Target, the small ribosomal subunit protein bS6 from Chloroflexota: MDLAERKRNYELVVALSPVATETEASEIVDNISEFITSSGGEVNAREEWGVKRLSYLVRNYQEGSYYKADVTMESSSVKELERTLNANQEVLVHLISKV

Starting design, a 90-residue minibinder: GKERIIMREFTIPNGEDEDDDLFVTVALDKESHLYFIRAGTENEPMYVLVTDAEDRKPDEDPYKKFKFIDSPGKIDLLIARLEKYIEENQ

A model of the two together, with the target as the first chain:
């Protein structure tokens, strides 16, 4: 059992499109959470950090809606999560770090 | 407190091997209001970016100096993460 799961704690921070409504943003965050749980992971906490400026244009925006999630997931799933985030036009930028 | 320099180190996966992990230090000098960001792997040279987080416009593309960071927006996320740490630990 322990050898079959290489789970680690990670922090995920995303900046979402600032033109997404609260409902759209919540759906985006929920979809990210579903990807994590469908991959055998867990979302332990979520935080909304609000709209913050970006120092550079990212997909033509100078602001983003910032969210943080504390997650537990397999190390092997991190690349697939990043690919999913990169494919989502509403996710301007993400950062995954080990805890 | 007495902390002039507030810093956090982040470990960012950069592949499936731990040998490829990026170690990123983000520091704020409270006197100068400058952020210092230093990134590298265990075996690669580190790069330093100095920025005033409030008004800085880089004279050159920071991507060239931070090839391990694949988007300039990640610098904003790193700074936001440090700012949140400061907020939580005042």
């Amino acid at each position: 059992m322990d050898l079959a799961e290489r789970k680690r704690n990670y922090e995920l921070v995303v900046a979402l499109s600032p033109v997404a409504t609260e409902t759209e943003a919540s759906e985006i965050v929920d979809n990210i959470s579903e990807f994590i749980t469908s991959s055998g992971g867990e979302v332990n906490a979520r935080e909304e950090w609000g709209v913050k400026r970006l120092s550079y244009l990212v997909r033509n925006y100078q602001e983003g809606s910032y969210y943080k999630a504390d997650v537990t997931m397999e190390s092997s799933s991190v690349k697939e999560l990043e690919r999913t985030l990169n494919a989502n036009q509403e996710v301007l930028v993400h950062l995954i770090s080990k805890v | 407190g007495k902390e002039r320099i507030i810093m956090r180190e982040f470990t960012i996966p950069n592949g499936e091997d731990e040998d490829d992990d990026l170690f990123v230090t983000v520091a704020l000098d409270k006197e100068s209001h400058l952020y210092f960001i230093r990134a590298g792997t265990e075996n690669e040279p580190m790069y330093v970016l100095v920025t005033d987080a409030e008004d800085r416009k880089p004279d050159e593309d920071p991507y060239k100096k931070f090839k391990f960071i694949d988007s300039p927006g990640k610098i904003d996320l790193l700074i936001a993460r440090l700012e949140k740490y400061i907020e939580e630990n005042q």

The site lies mostly on the target's strands, which present Val13, Trp49, Tyr66, Val93 and Leu95, with Glu11 and Lys98 nearby and a loop carrying Leu54, Ser55 and Tyr56. The binder meets it mainly through its helix and first strand. Every structure and binding effect here, however plausible, is computed rather than measured. All substitutions are in the binder, and each variant is compared with the baseline, the best design so far.

## Variant 1: L77I+A80L

In the binder's helix, Leu77 nestles against the target's Val13, Tyr66, Val93, His94 and Leu95, while Ala80 meets Trp49 and Tyr66. Is the predicted effect of L77I+A80L on affinity positive, negative or null?

Essentially null. Ile77 loses the target's Tyr66 and Leu80 gains its Lys52. Both positions stay aliphatic, which probably preserves the hydrophobic fit.

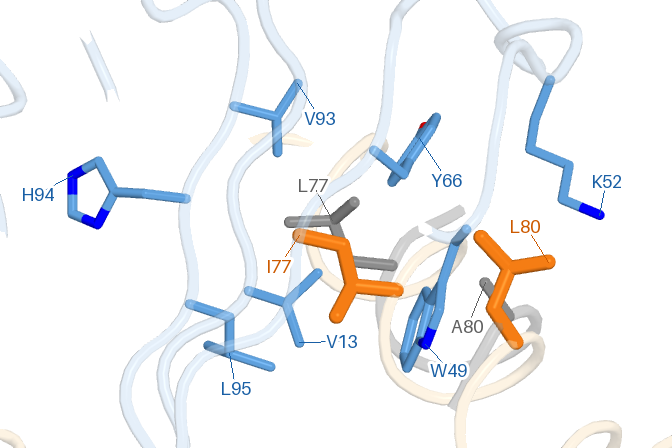
L77I+A80L near the target's Val13, Trp49 and Leu95, with old side chains gray, new ones orange and target residues blue. Throughout, dashed lines are the polar contacts of just the one model drawn; the description keeps to bonds found in a majority of the models.

## Variant 2: L77F+E88Q

Further along the helix from Leu77, the binder's Glu88 sits near a like charge, the target's Glu47. Suppose someone swaps in L77F+E88Q. Would that be an upgrade for binding?

No, a large predicted downgrade. Phe77 keeps leucine's partners and adds the target's Val14 and Ala15, while Gln88 makes no lasting contact. Removing a repulsion should be harmless, so the bulky ring is the likelier culprit, though the pairing leaves that unproven.

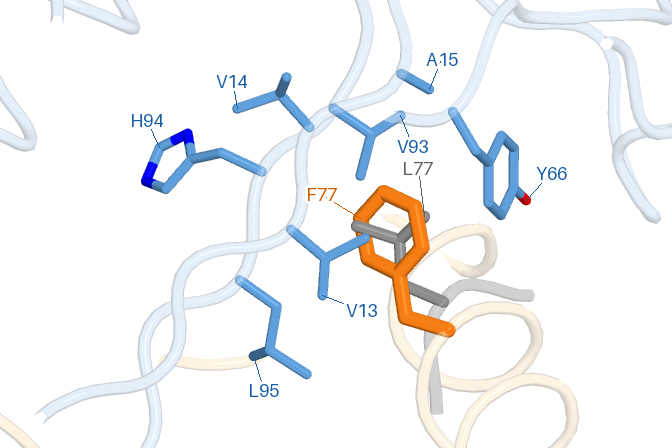
L77F among the target's Val13, Val14, Ala15, Tyr66 and Leu95.

## Variant 3: D76P+L77R

The binder's Asp76, just before Leu77, rests on the target's Leu54 and Ser55 and hydrogen-bonds to that serine's side chain and backbone. With D76P+L77R present, would the design become a poorer binder?

Yes, a far poorer one by prediction, and it cannot be placed reliably on the target. Proline cannot make aspartate's hydrogen bonds and may strain the helix, while arginine brings charge to a hydrophobic patch. Either could be responsible.

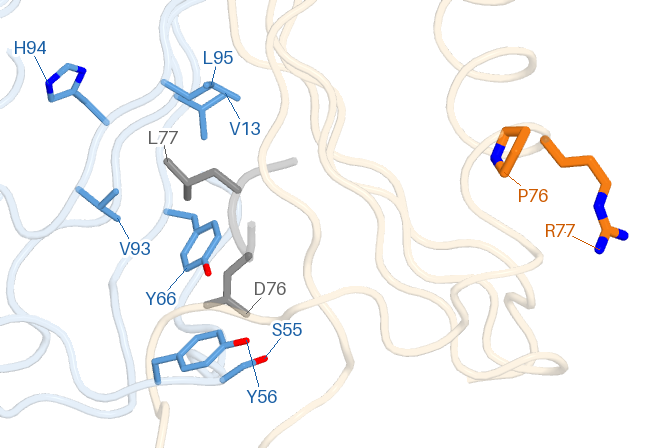
D76P+L77R laid onto the earlier design's pose, near the target's Ser55, Tyr66 and Leu95.

## Variant 4: P58S+L77R

Pro58, in a binder loop, leans on the target's Tyr56, and Leu77 covers the patch around Val13 and Leu95. Is P58S+L77R likely to hurt the interaction?

Yes, it is predicted to hurt badly, again leaving the binding geometry uncertain. Serine may loosen the loop, but suspicion falls on L77R, which this variant shares with the previous one.

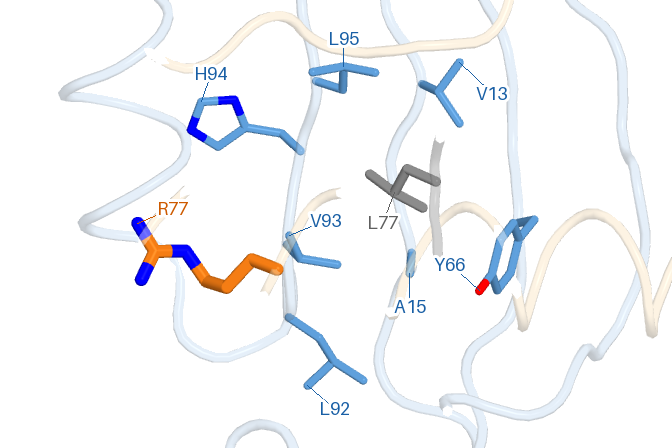
L77R laid onto the earlier design's pose, near the target's Val13, Val93 and Leu95.

## Variant 5: F10N+S71T

Phe10, in the binder's first strand, only grazes the target's Ser97, and the loop residue Ser71 only grazes its Val93. Is the F10N+S71T variant a weaker or stronger partner?

Neither, according to the prediction. Asn10 and Thr71 remain just as peripheral, so there is probably little to gain or lose.

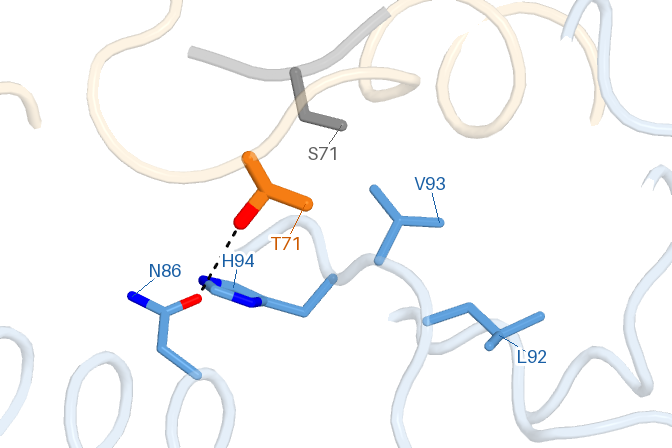
S71T near the target's Leu92, Val93 and His94.

## Variant 6: I12V

Ile12, also in the binder's first strand, lies against the target's Leu95. How does I12V stack up against the baseline on predicted binding?

Roughly level. The shorter valine only brushes the target's Leu95, Ile96 and Ser97, and the binder's Pro13 slips off the target's Val78. These contacts seem to be secondary.

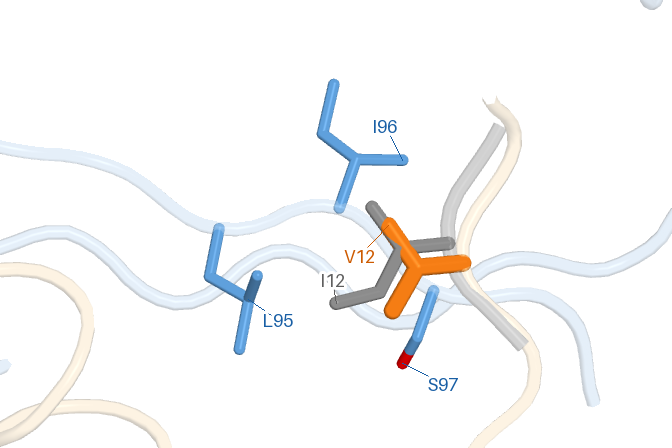
I12V beside the target's Leu95, Ile96 and Ser97.

## Variant 7: G73W

Gly73, early in the binder's helix, makes faint contact with the target's Val58 and Val93. Is the computed effect of G73W on affinity positive, negative or null?

About null. Tryptophan settles against the target's Tyr56, Val58 and Val93, while the binder's Pro13 loses the target's Val78. There is apparently room for a large ring here, but the extra contact brings no clear reward.

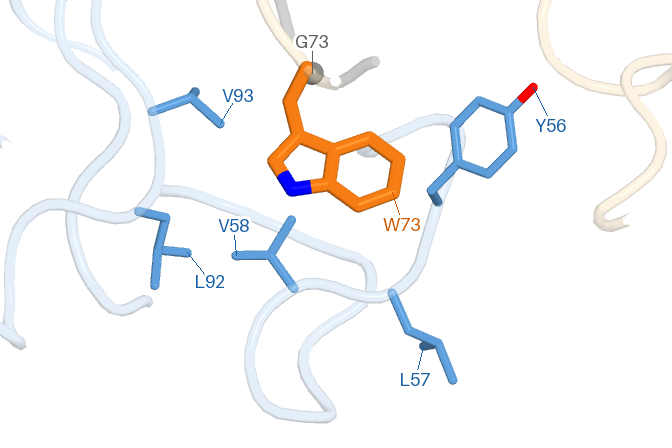
G73W beside the target's Tyr56, Val58 and Val93.

## Variant 8: R81Q

The binder's helical Arg81 touches the target's Val13 and forms a salt bridge with its Glu11. Would swapping in R81Q be an upgrade?

Yes, a predicted upgrade, and R81Q joins the baseline. Gln81 lies against the target's Val13 and Trp49. The binder's Arg8 takes over the salt bridge to the target's Glu11, and its Phe10 closes onto the target's Ser97. Removing a long, charged side chain from the edge of the hydrophobic patch may let the first strand seat better.

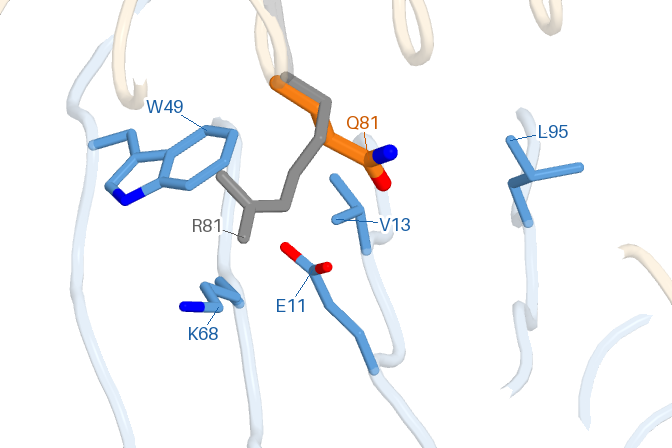
R81Q near the target's Glu11, Val13 and Trp49.

## Variant 9: G15D+P58L

In the baseline, the binder loop residues Gly15 and Pro58 just skim the target's Lys79 and Tyr56, respectively. Would G15D+P58L make this a poorer binder?

No, it is modelled as about as good as before. Asp15 gains a backbone hydrogen bond to the target's Lys79, and Leu58 rests on its Tyr56. However, Asp15 also nears the target's Glu82, and the binder's Glu18 loses a salt bridge to the target's Arg8. Gains and losses may cancel.

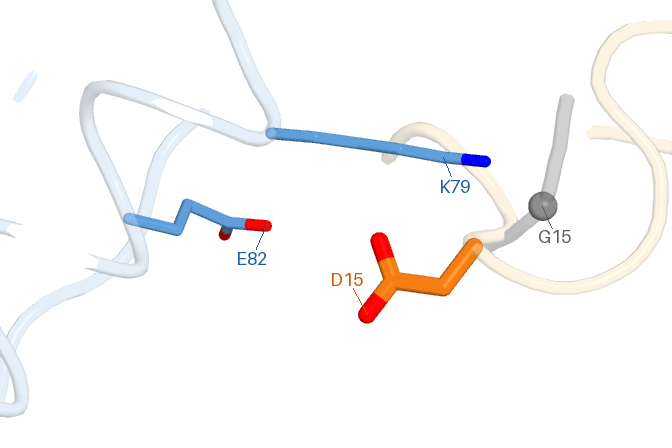
G15D near the target's Lys79 and Glu82.

## Variant 10: N43K

Asn43 sits in a binder loop with no persistent target contact. Is N43K likely to hurt the interaction?

No, predicted binding stays about the same. Lysine finds no partner either, so its charge probably goes unfelt.

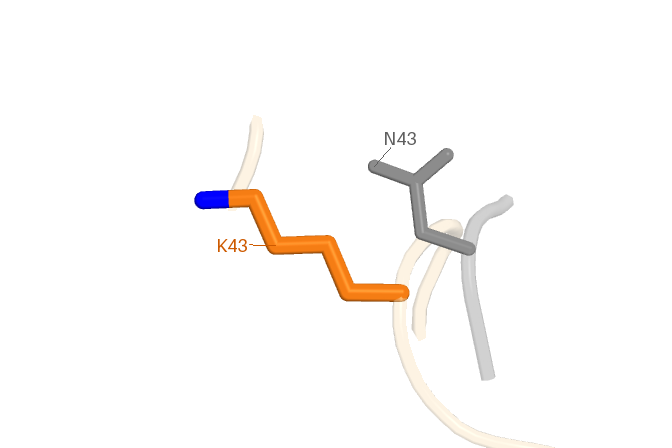
N43K, with no target residue close enough to draw.

## Variant 11: E16D

Glu16, another binder loop residue, has no regular partner on the target. Is the E16D variant weaker or stronger?

Apparently neither, as computed. Asp16 forms a salt bridge with the target's Lys79, but an ion pair at the rim may barely repay the cost of shedding water and ordering a loop.

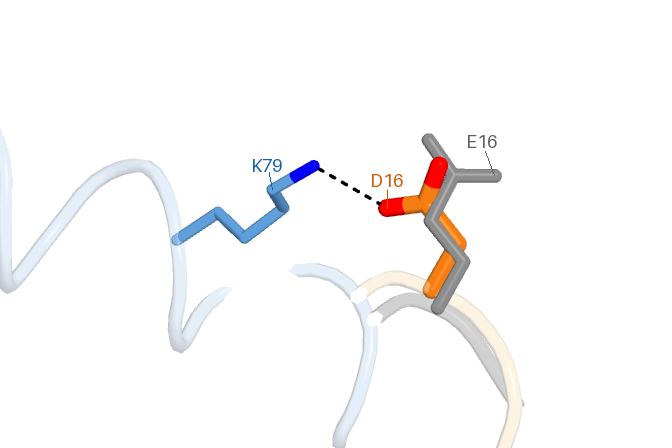
E16D beside the target's Lys79.

## Variant 12: D76N+Q81G

The binder's Asp76 hydrogen-bonds to the target's Ser55, and its Gln81 touches the target's Val13 and Trp49. How does D76N+Q81G compare with the baseline?

Roughly level in predicted binding. Asn76 bonds to the backbone of the target's Ser55 and Tyr56, so a neutral amide seems able to hold this loop. Gly81 hardly reaches the target's Trp49, suggesting that the earlier gain owes more to removing arginine than to glutamine's own contacts.

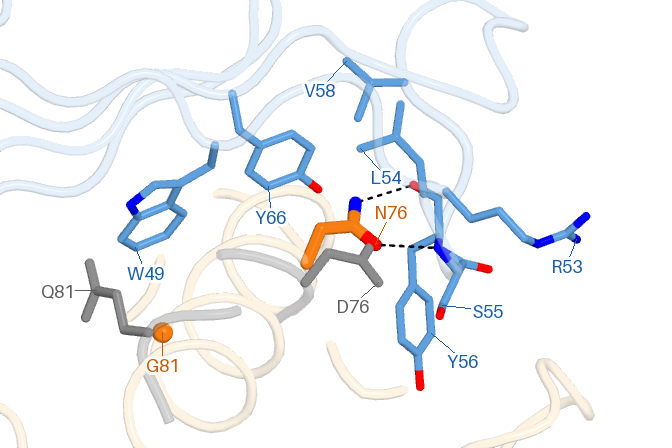
D76N+Q81G near the target's Trp49, Leu54, Ser55 and Tyr56.

## Variant 13: V48T+T51V

Val48 and Thr51 lie in the binder's fourth strand, and neither keeps contact with the target. Is the predicted effect of V48T+T51V positive, negative or null?

Positive, and both substitutions join R81Q in the baseline. The new residues also stay clear of the target, although the binder's Arg56 now lies against the target's Arg53. The contacts do not really explain the gain. The following loop may be repositioned, but neither substitution can be credited alone.

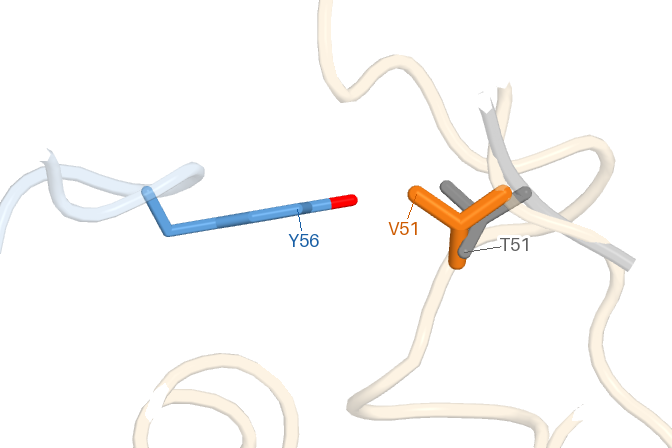
T51V with the target's Tyr56.

## Variant 14: Y35F

Tyr35, in the binder's third strand, makes no lasting target contact. Would Y35F be an upgrade?

No, the prediction is more of a wash. Phenylalanine also stays off the target, and the missing hydroxyl seems unimportant to the interface.

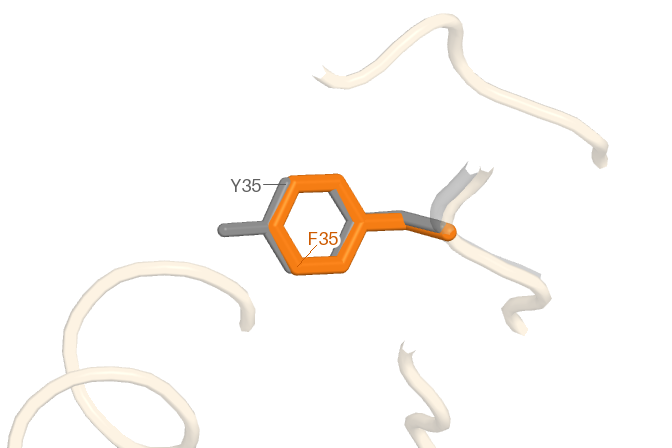
Y35F, with no target residue within drawing range.

## Variant 15: K74E+L78A

Lys74 and Leu78, one turn apart on the binder's helix, both press on the target's Leu95. Would K74E+L78A make a poorer binder?

Yes, a much poorer one in the model. Glu74 only brushes the target's Val93, His94 and Leu95, and Ala78 scarcely reaches Leu95. Losing the hydrocarbon cover supplied by leucine and the lysine stem is the likely cause, though the charge reversal may contribute and the two effects cannot be separated.

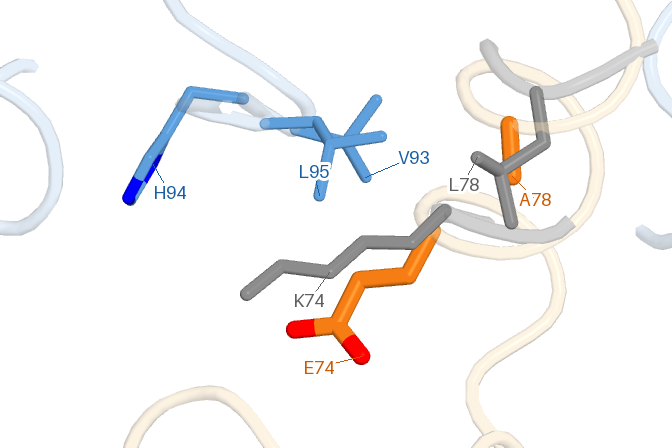
K74E+L78A near the target's Val93, His94 and Leu95.

## Variant 16: L77R

The binder's Leu77 still contacts the target's Val13, Tyr66, Val93, His94 and Leu95. Is L77R by itself likely to hurt?

Yes, predicted binding falls sharply, and no dependable arrangement of the complex emerges. Burying a long, charged group among hydrophobic residues is probably too costly, and this alone could account for variants 3 and 4.

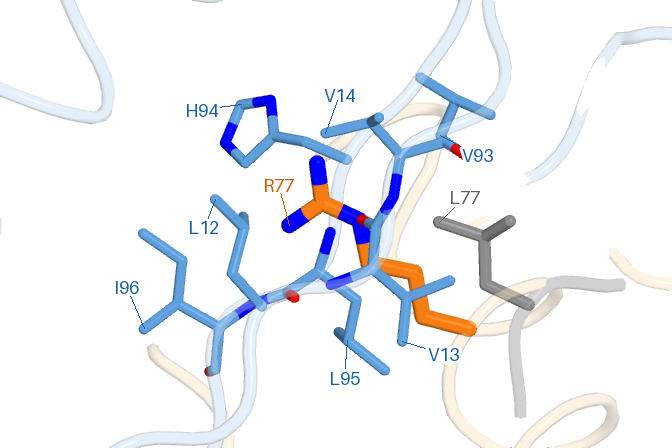
L77R laid onto the earlier design's pose, near the target's Val13, Val93, His94 and Leu95.

## Variant 17: L77S

This substitution puts a small polar residue where the binder's Leu77 spans the target's patch from Val13 to Leu95. Is the L77S variant a weaker or stronger partner?

Far weaker, the prediction says. Ser77 retains only the target's Leu95, and the binder's Phe10 leaves the target's Ser97. Serine probably leaves the patch unfilled, so avoiding charge is not enough.

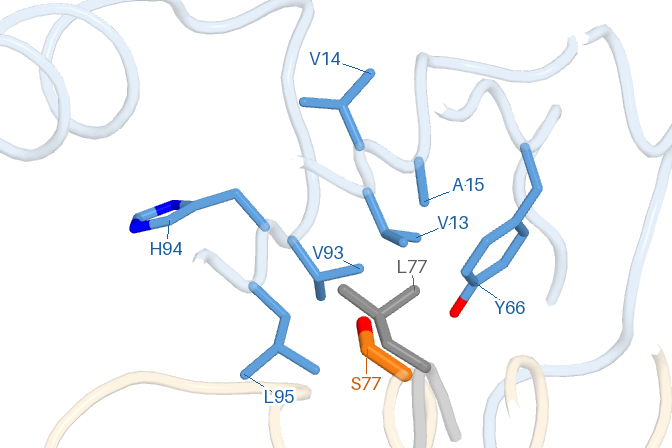
L77S facing the target's Val13, Tyr66, Val93 and Leu95.

## Variant 18: K30R+S32A

Lys30 and Ser32 occupy a binder loop that does not engage the target. How does K30R+S32A stack up against the baseline?

Roughly level, as modelled. Arg30 and Ala32 make no stable target contacts either, as expected of mild changes away from the interface.

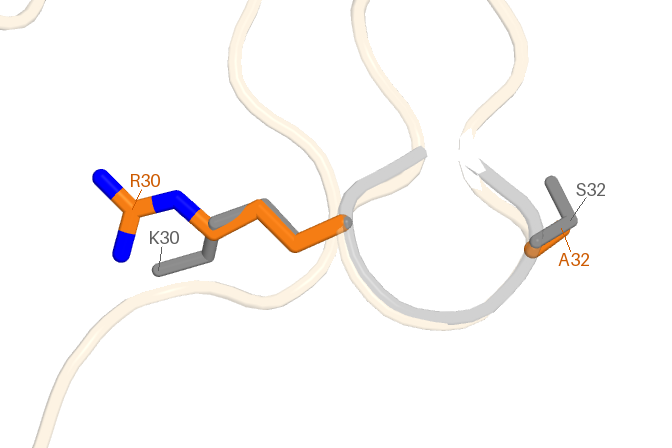
K30R+S32A, with no target residue near enough to show.

## The resulting design

The best design overall carries V48T+T51V+R81Q and is predicted to bind better than the start, with a confidently modelled interface.

Its sequence: GKERIIMREFTIPNGEDEDDDLFVTVALDKESHLYFIRAGTENEPMYTLVVDAEDRKPDEDPYKKFKFIDSPGKIDLLIAQLEKYIEENQ

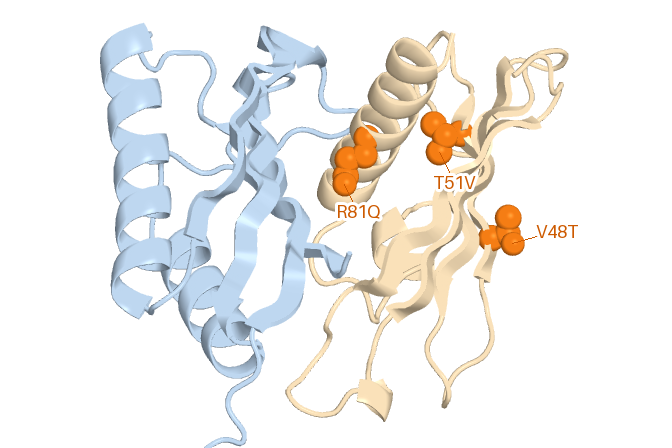
The whole final complex, with the target pale blue, the binder pale orange and side chains that differ from the start as orange spheres.

## What this target wants

The predictions favor a medium-sized aliphatic residue at binder position 77, seated on the target's patch around Val13, Val93 and Leu95. Leucine suits it, and isoleucine is tolerated alongside A80L. Arginine and serine are strongly disfavored, and phenylalanine probably is too. Binder Lys74 and Leu78 are best kept together to cover the target's Leu95.

Around that core, the predictions favor a hydrogen-bonding aspartate or asparagine at binder position 76, facing the target's Ser55 loop, and glutamine over arginine at 81, with the binder's Arg8 pairing with the target's Glu11. The binder's Thr11 and Asp21 hold the target's Lys98 through a backbone hydrogen bond and a salt bridge, though neither is varied here. Thr48 with Val51 is favored, apparently indirectly. Extra bulk or ion pairs at the rim offer little predicted benefit, so the priority is to keep the central patch snugly covered and free of buried charge.